A tyrosine on one helix of Desulfomonile tiedjei glutaredoxin marks the center of this binding site, between a row of helical neighbors and a nearby loop. The binder is a nanobody. Every structure and binding effect described here is computed, not measured.

Target sequence: MTDAAHHEEELNDSPDAVLVEVICERYHCVMYDYAITTVEFVAEDFEKAVRVRPVVRRGNRENAERFFELCKRNGRHLSVPTILIDGKVVFTDVPGPEELRKAIEQALDARKSVADLG

Starting nanobody: QVQLVETGGGLVQPGGSLRLSCAASGFTFSNNMMGWARQVPGKGLEWVSYIFLNDRSYYQDSVKGRFTISRDNAKSTVYLQMNSLKPEDTAVYYCATIGPGYGSGGLSFSWGQGTQVTVSS

Predicted structure:
């Protein structure tokens, strides 16, 4: 019997939220665990203003193709993990919490400036 | 400078328990992910467990349910409680910090000197 799945709980699905994506090769390694946990830890302080999406390439053709296109657009082979904020490459290593917080704050400020013009 | 000192290793019979401790200094302990890795002589180093800033913890499959990692930020100490020990747990156990790579394309690690755990009849 299916639960009355008329409602999925949508967490951090606001189009106004800053999107932080963590591109990794595979699950179940210290690299992925550190990267995703650091991003989630920092993102909690922003509640619904920030959402987090893991992008794991192994076993996912769409994610692998997307990463290839990012490398082409950036003119080089990006290392993994790669962290995108609002679709732009911001880190090609695993940042500490403070560097990540500053980058998210900058993205939030940039969105406010655009909204004020509108 | 980072300093990690492991204690609590020793000889124990199969089925026994040991508690490892790692006293840390020279960095902001509460801002770092901490872990335990082990090395069987002649084999590579493998992660056993690591614990994040918010106490979220990870375990290799072979130790799940038997080992528990914990941290005490006030004492700058990380622990590994090892229960139901097996001969295959015999190794040198190293405490480590796990942090950002700062442009190296990976992570940075600092290691202790290790403590021997021997599980034998």
């Amino acid at each position: 019997m299916t639960d009355a799945a008329h409602h999925e709980e949508e967490l951090n699905d606001s189009p106004d939220a800053v999107l932080v994506e963590v591109i990794c090769e595979r699950y179940h390694c210290v690299m992925y665990d550190y990267a995703i946990t650091t991003v989630e830890f920092v993102a909690e302080d922003f509640e619904k203003a920030v959402r987090v999406r893991p992008v794991v390439r192994r076993g996912n053709r769409e994610n692998a193709e997307r990463f290839f296109e990012l490398c082409k657009r950036n003119g080089r082979h990006l290392s993994v993990p790669t962290i995108l904020i609002d679709g732009k490459v911001v880190f090609t290593d695993v940042p500490g919490p403070e560097e990540l917080r500053k980058a998210i704050e900058q993205a939030l400020d940039a969105r406010k400036s655009v909204a004020d013009l509108g | 400078q980072v300093q990690l000192v492991e204690t609590g290793g020793g000889l124990v019979q199969p089925g026994g328990s040991l508690r490892l401790s790692c006293a840390a200094s020279g960095f902001t302990f509460s801002n770092n992910m901490m872990g335990w890795a082990r090395q069987v002589p002649g084999k590579g180093l493998e992660w056993v467990s690591y614990i994040f800033l918010n106490d979220r913890s990870y375990y290799q499959d072979s130790v799940k349910g038997r080992f528990t990692i914990s941290r005490d930020n006030a004492k700058s100490t990380v622990y590994l409680q090892m229960n139901s020990l097996k001969p295959e747990d015999t190794a040198v156990y190293y405490c480590a910090t796990i942090g950002p790579g700062y442009g190296s394309g990976g992570l940075s690690f600092s290691w202790g000197q290790g403590t021997q755990v021997t599980v034998s009849s």

Numbering runs sequentially along each chain, without an antibody scheme. That central tyrosine is the target's Tyr34, met by the nanobody's Met33, Phe52 and Leu107. Broadly, CDR2 lies along the target's helix from Val30 to Phe41, while CDR3 reaches the loop from Asp93 to Gly96. Each step makes a replacement in the template, the best nanobody so far, and is judged against it.

Here's my read on Pro100→Val: probably a large loss in affinity. The CDR3 proline rests against the target's Pro95 and Gly96, whereas the valine variant finds no reliable placement. Proline restricts the backbone, so it may hold this loop in shape.

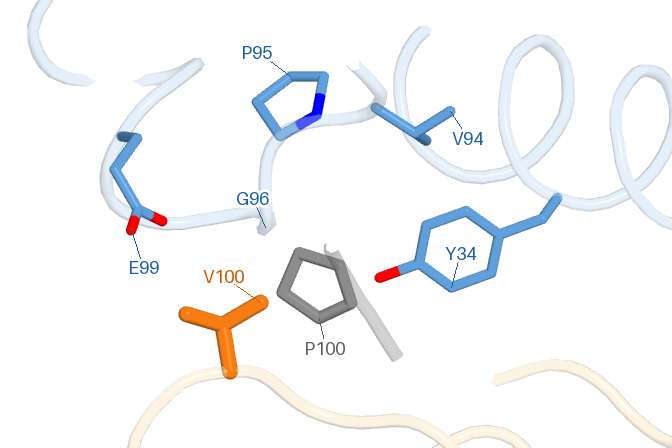
Pro100→Val, laid onto the template's pose near target Pro95 and Gly96, with the old side chain gray, the new one orange and target residues blue. Throughout, dashed lines are the polar contacts of just the one model drawn; the description keeps to bonds found in a majority of the models.

The predicted affinity conferred by Phe52→His trails the template's by far. Phenylalanine covers the target's Tyr34, Thr37, Thr38 and Phe41. Histidine hydrogen-bonds to Thr38 but loses Phe41, and the nanobody's Ile98 and Leu107 leave target Val30. The new bond apparently cannot compensate for a smaller, more polar ring.

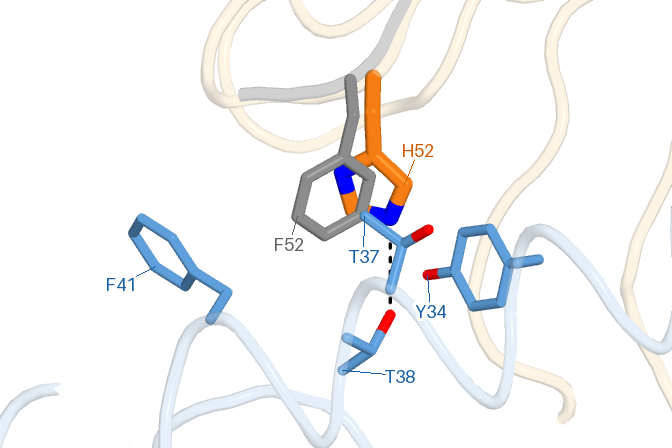
Phe52→His with target Tyr34, Thr37, Thr38 and Phe41.

Relative to the template, Leu107→Ile seems to disfavor complex formation in the model. This CDR3 leucine fits among the target's Val30, Met31, Tyr34 and Val94. Isoleucine, branching nearer the backbone, misses Val30, and new backbone hydrogen bonds from the nanobody's Gly101 and Gly106 to Val94 do not rescue it.

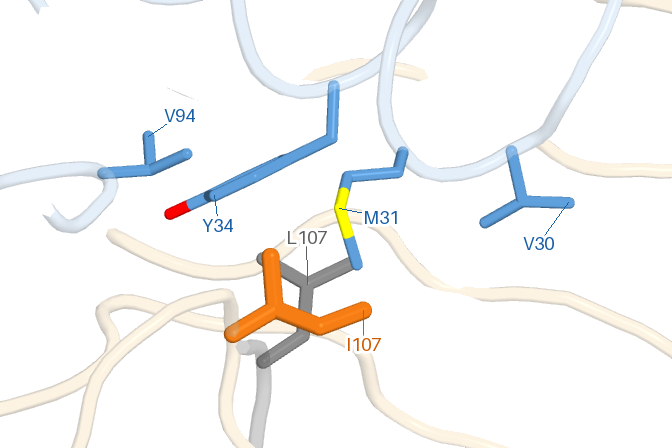
Leu107→Ile with target Val30, Met31, Tyr34 and Val94.

For predicted binding, Leu107→Val is harmful. Valine also misses target Val30, and amid other shifts the nanobody's Phe52 slips off Thr38 and Phe41. Both replacements suggest that this hydrophobic patch suits leucine's shape and reach.

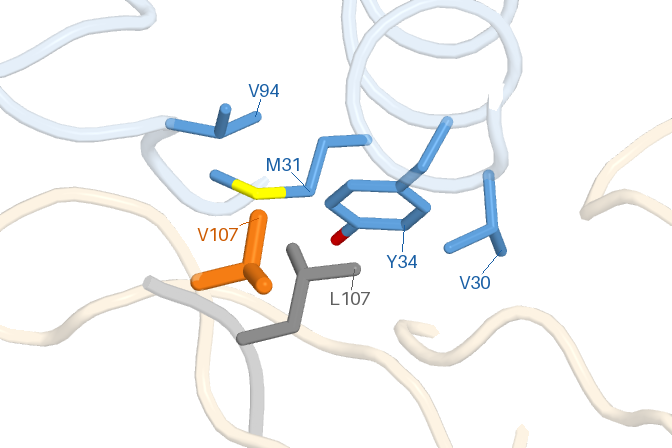
Leu107→Val with target Val30, Met31, Tyr34 and Val94.

My read on Tyr58→Asp is a probable steep drop in affinity. The CDR2 tyrosine lies against the target's Asp33 and hydrogen-bonds to Thr37; with aspartate, no convincing complex emerges. Removing the ring and placing a negative charge near Asp33 may both hurt.

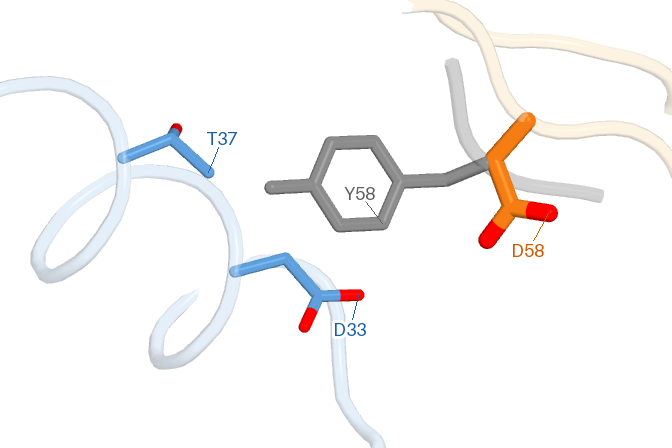
Tyr58→Asp with target Asp33 and Thr37.

The predicted affinity conferred by Tyr58→Phe exceeds the template's. Phenylalanine gives up the hydrogen bond to target Thr37, keeps Asp33, and picks up Met1 and Asp3 at the target's N-terminus. The ring therefore appears to matter more than the hydroxyl. This variant becomes the template.

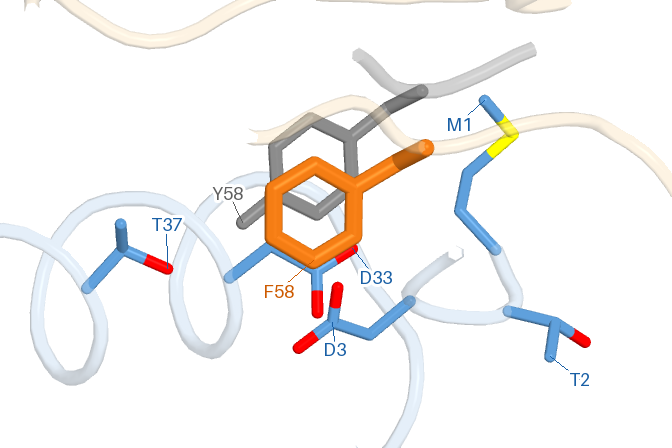
Tyr58→Phe with target Met1, Thr2, Asp3, Asp33 and Thr37.

Ser57→Thr seems to leave modelled complex formation unaffected. Serine only grazes the target's Thr2 and Asp3, and threonine makes no lasting contact. The nanobody's Phe58 also loses target Met1, hinting that this contact is dispensable. The template keeps serine.

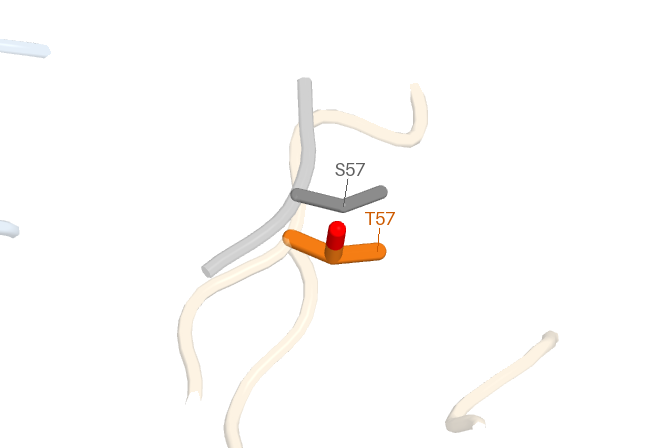
Ser57→Thr, with no target residue close enough to draw.

For predicted binding, Gly106→Glu is inconsequential and is not kept. Glycine brushes the target's Met31 and Pro81, glutamate only Met31. There appears to be room for a side chain here, but no partner for its charge.

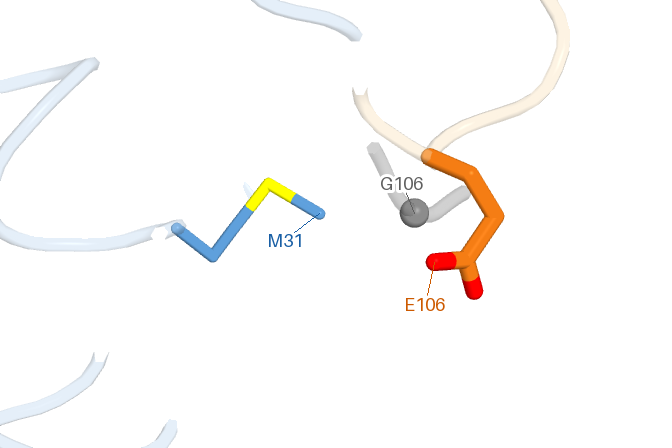
Gly106→Glu with target Met31.

Tyr59→Phe probably makes no real difference to computed affinity, so tyrosine stays. A backbone hydrogen bond to the target's Thr2 gives way to glancing contact with Met1 and Thr2, again suggesting that the N-terminus contributes little.

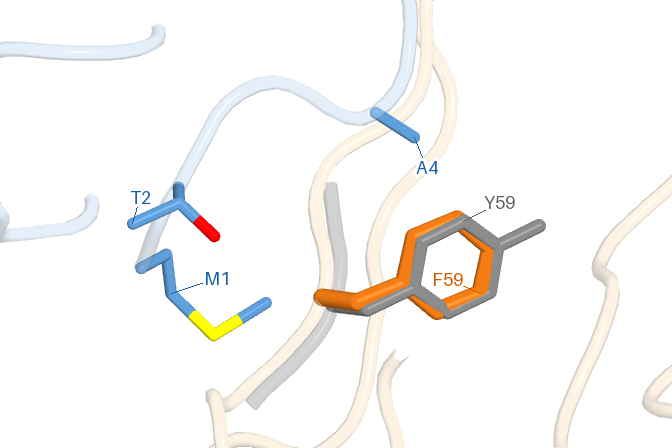
Tyr59→Phe with target Met1, Thr2 and Ala4.

The predicted affinity conferred by Ser57→Asp roughly equals the template's. Like threonine, aspartate loses serine's faint contacts with the target, and the nanobody's Phe58 leaves Met1. The position looks peripheral, and the template is unchanged.

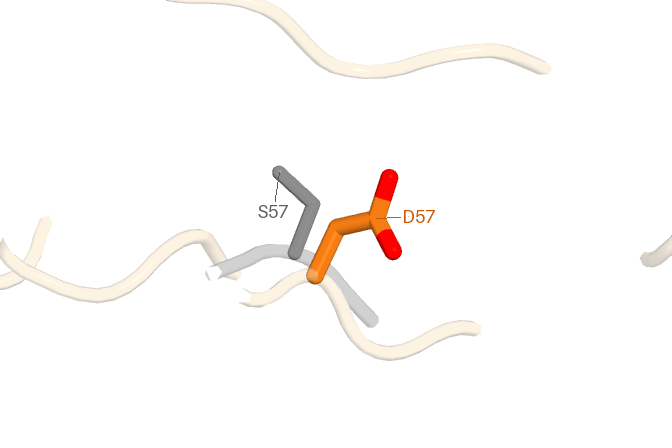
Ser57→Asp, with no target residue within drawing range.

Relative to the template, Phe52→Leu seems to strongly disfavor the modelled complex. Phenylalanine here spans the target's Thr37, Thr38 and Phe41, while the leucine variant cannot be placed with confidence. Hydrophobicity alone is apparently insufficient without a broad, flat ring.

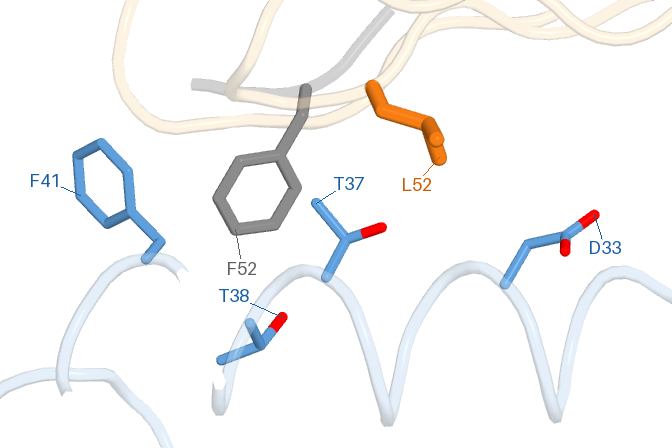
Phe52→Leu with target Asp33, Thr37, Thr38 and Phe41.

For predicted binding, Gly106→Ser is neutral, and glycine remains. Serine, like glutamate, retains only a light touch on the target's Met31, consistent with a tolerant position.

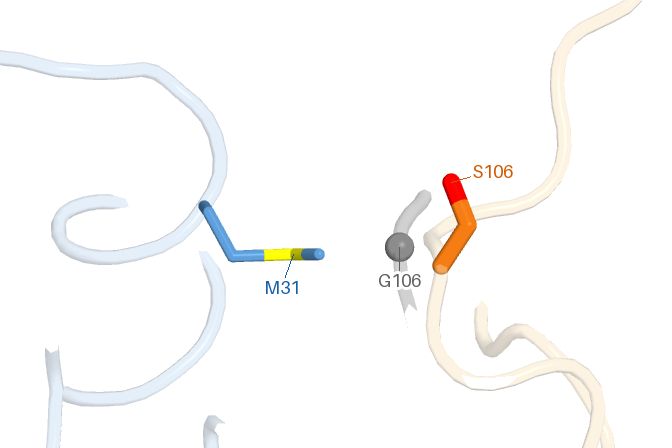
Gly106→Ser with target Met31.

I read Pro100→Ala as probably a severe loss in affinity. In this template the proline only skims the target's Tyr34 and Val94, yet alanine yields no dependable complex. Such light contacts do not explain the loss; together with the valine result, it points to a role in shaping CDR3.

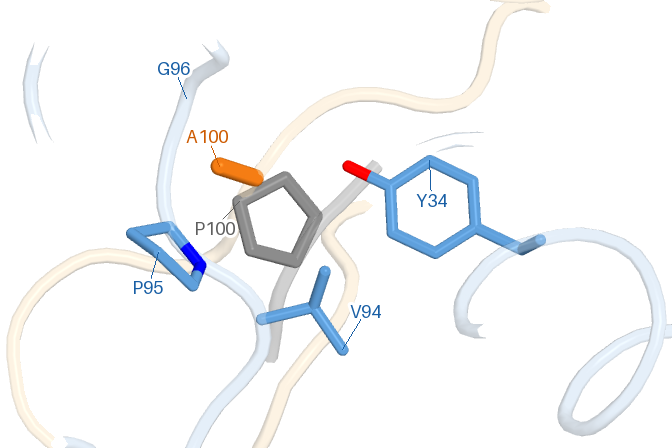
Pro100→Ala, laid onto the template's pose near target Tyr34, Val94, Pro95 and Gly96.

The predicted affinity conferred by Phe58→Met falls far below the template's. The ring's contacts with the target's Met1, Asp3 and Asp33 give way to an uncertain placement. Methionine is hydrophobic, but its flexible chain presumably cannot stand in for a rigid aromatic face.

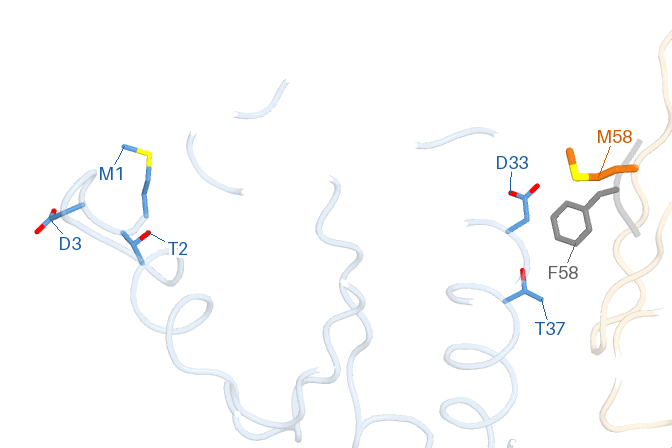
Phe58→Met with target Met1, Thr2, Asp3, Asp33 and Thr37.

Phe58→Asn seems to heavily disfavor complex formation in the model. The ring against target Asp33 is gone, and no reliable arrangement is found. Since asparagine is neutral, charge repulsion is unlikely to be the whole explanation for the earlier aspartate result.

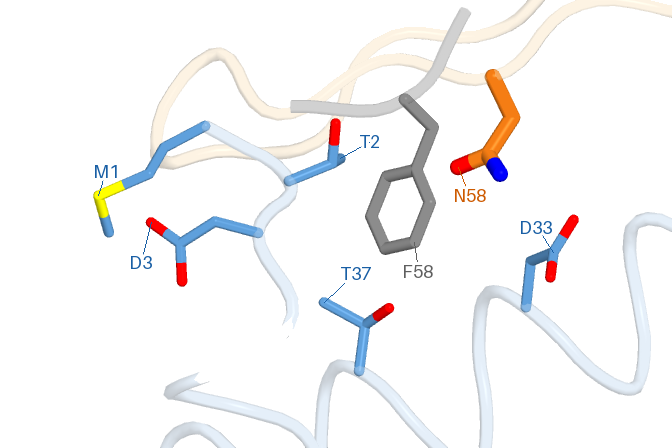
Phe58→Asn with target Met1, Thr2, Asp3, Asp33 and Thr37.

For predicted binding, Phe52→Tyr is beneficial. Tyrosine keeps the target's Thr37, Thr38 and Phe41, regains Tyr34, and hydrogen-bonds to Thr38. In CDR3, Pro100 settles against target Gly96, while Gly101 and Gly106 form backbone hydrogen bonds with Val94. Histidine also bonded to Thr38, so the advantage plausibly lies in adding that bond while preserving full ring coverage. Tyr52 joins Phe58 in the template.

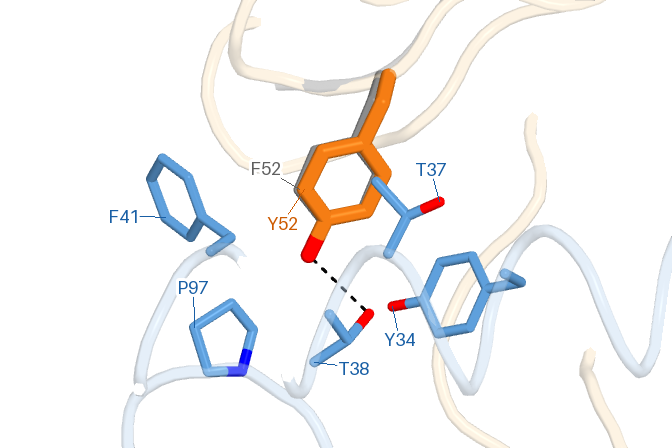
Phe52→Tyr with target Tyr34, Thr37, Thr38, Phe41 and Pro97.

My read on Phe58→Thr: probably a large loss in affinity. Phenylalanine now leans only on the target's Asp33, yet the threonine variant has no trustworthy placement. As with the other nonaromatic replacements here, the missing ring is the likely cause.

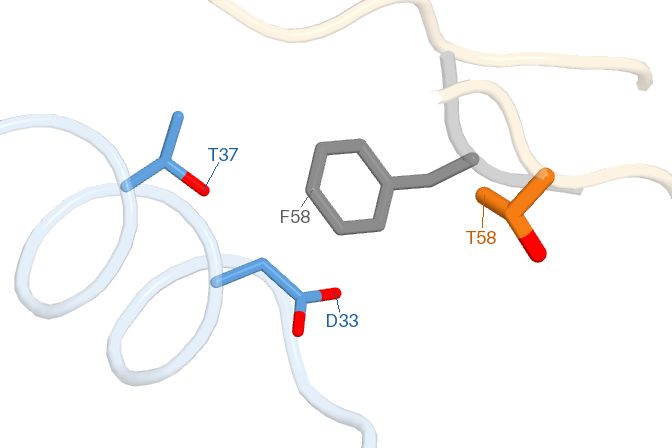
Phe58→Thr with target Asp33 and Thr37.

The predicted affinity conferred by Tyr50→Arg trails the template's by a wide margin. This CDR2 tyrosine presses against the target's Val30 and Asp33, hydrogen-bonding to the Val30 backbone and to Asp33. Arginine might be expected to pair with Asp33, but retains only nonpolar contact with Val30. The nanobody's Tyr52 also leaves Thr38 and Phe41, and new contacts elsewhere apparently cannot compensate.

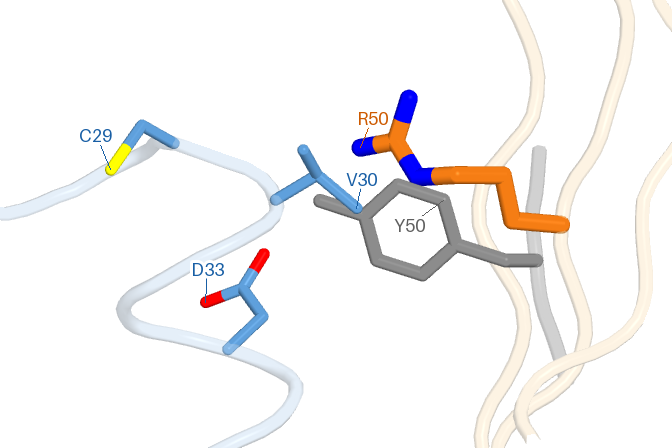
Tyr50→Arg with target Cys29, Val30 and Asp33.

The best design overall carries Phe52→Tyr + Tyr58→Phe. It is predicted to bind better than the starting nanobody, with moderate confidence in the modelled interface.

Final nanobody: QVQLVETGGGLVQPGGSLRLSCAASGFTFSNNMMGWARQVPGKGLEWVSYIYLNDRSFYQDSVKGRFTISRDNAKSTVYLQMNSLKPEDTAVYYCATIGPGYGSGGLSFSWGQGTQVTVSS

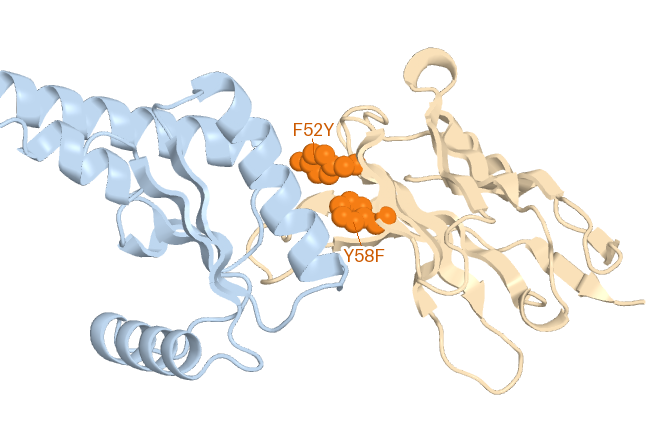
The whole final complex, with the target pale blue, the nanobody pale orange and the side chains that differ from the start as orange spheres.

For this target, the predictions favor aromatic CDR2 side chains along the helix: Tyr50 bonding to the target's Val30 backbone and Asp33, Tyr52 covering Tyr34 through Phe41 while bonding to Thr38, and Phe58 against Asp33. In CDR3, they favor Leu107 in the hydrophobic patch reaching Val30, and Pro100 beside a backbone that hydrogen-bonds to target Asp93 and Val94. The salt bridge from the nanobody's Arg56 to target Glu40 is retained but untested.

Nanobody positions 57, 59 and 106 tolerate the replacements tried without predicted gain. The changes to avoid are nonaromatic side chains at 58, histidine or leucine at 52, arginine at 50, isoleucine or valine at 107, and loss of the proline at 100.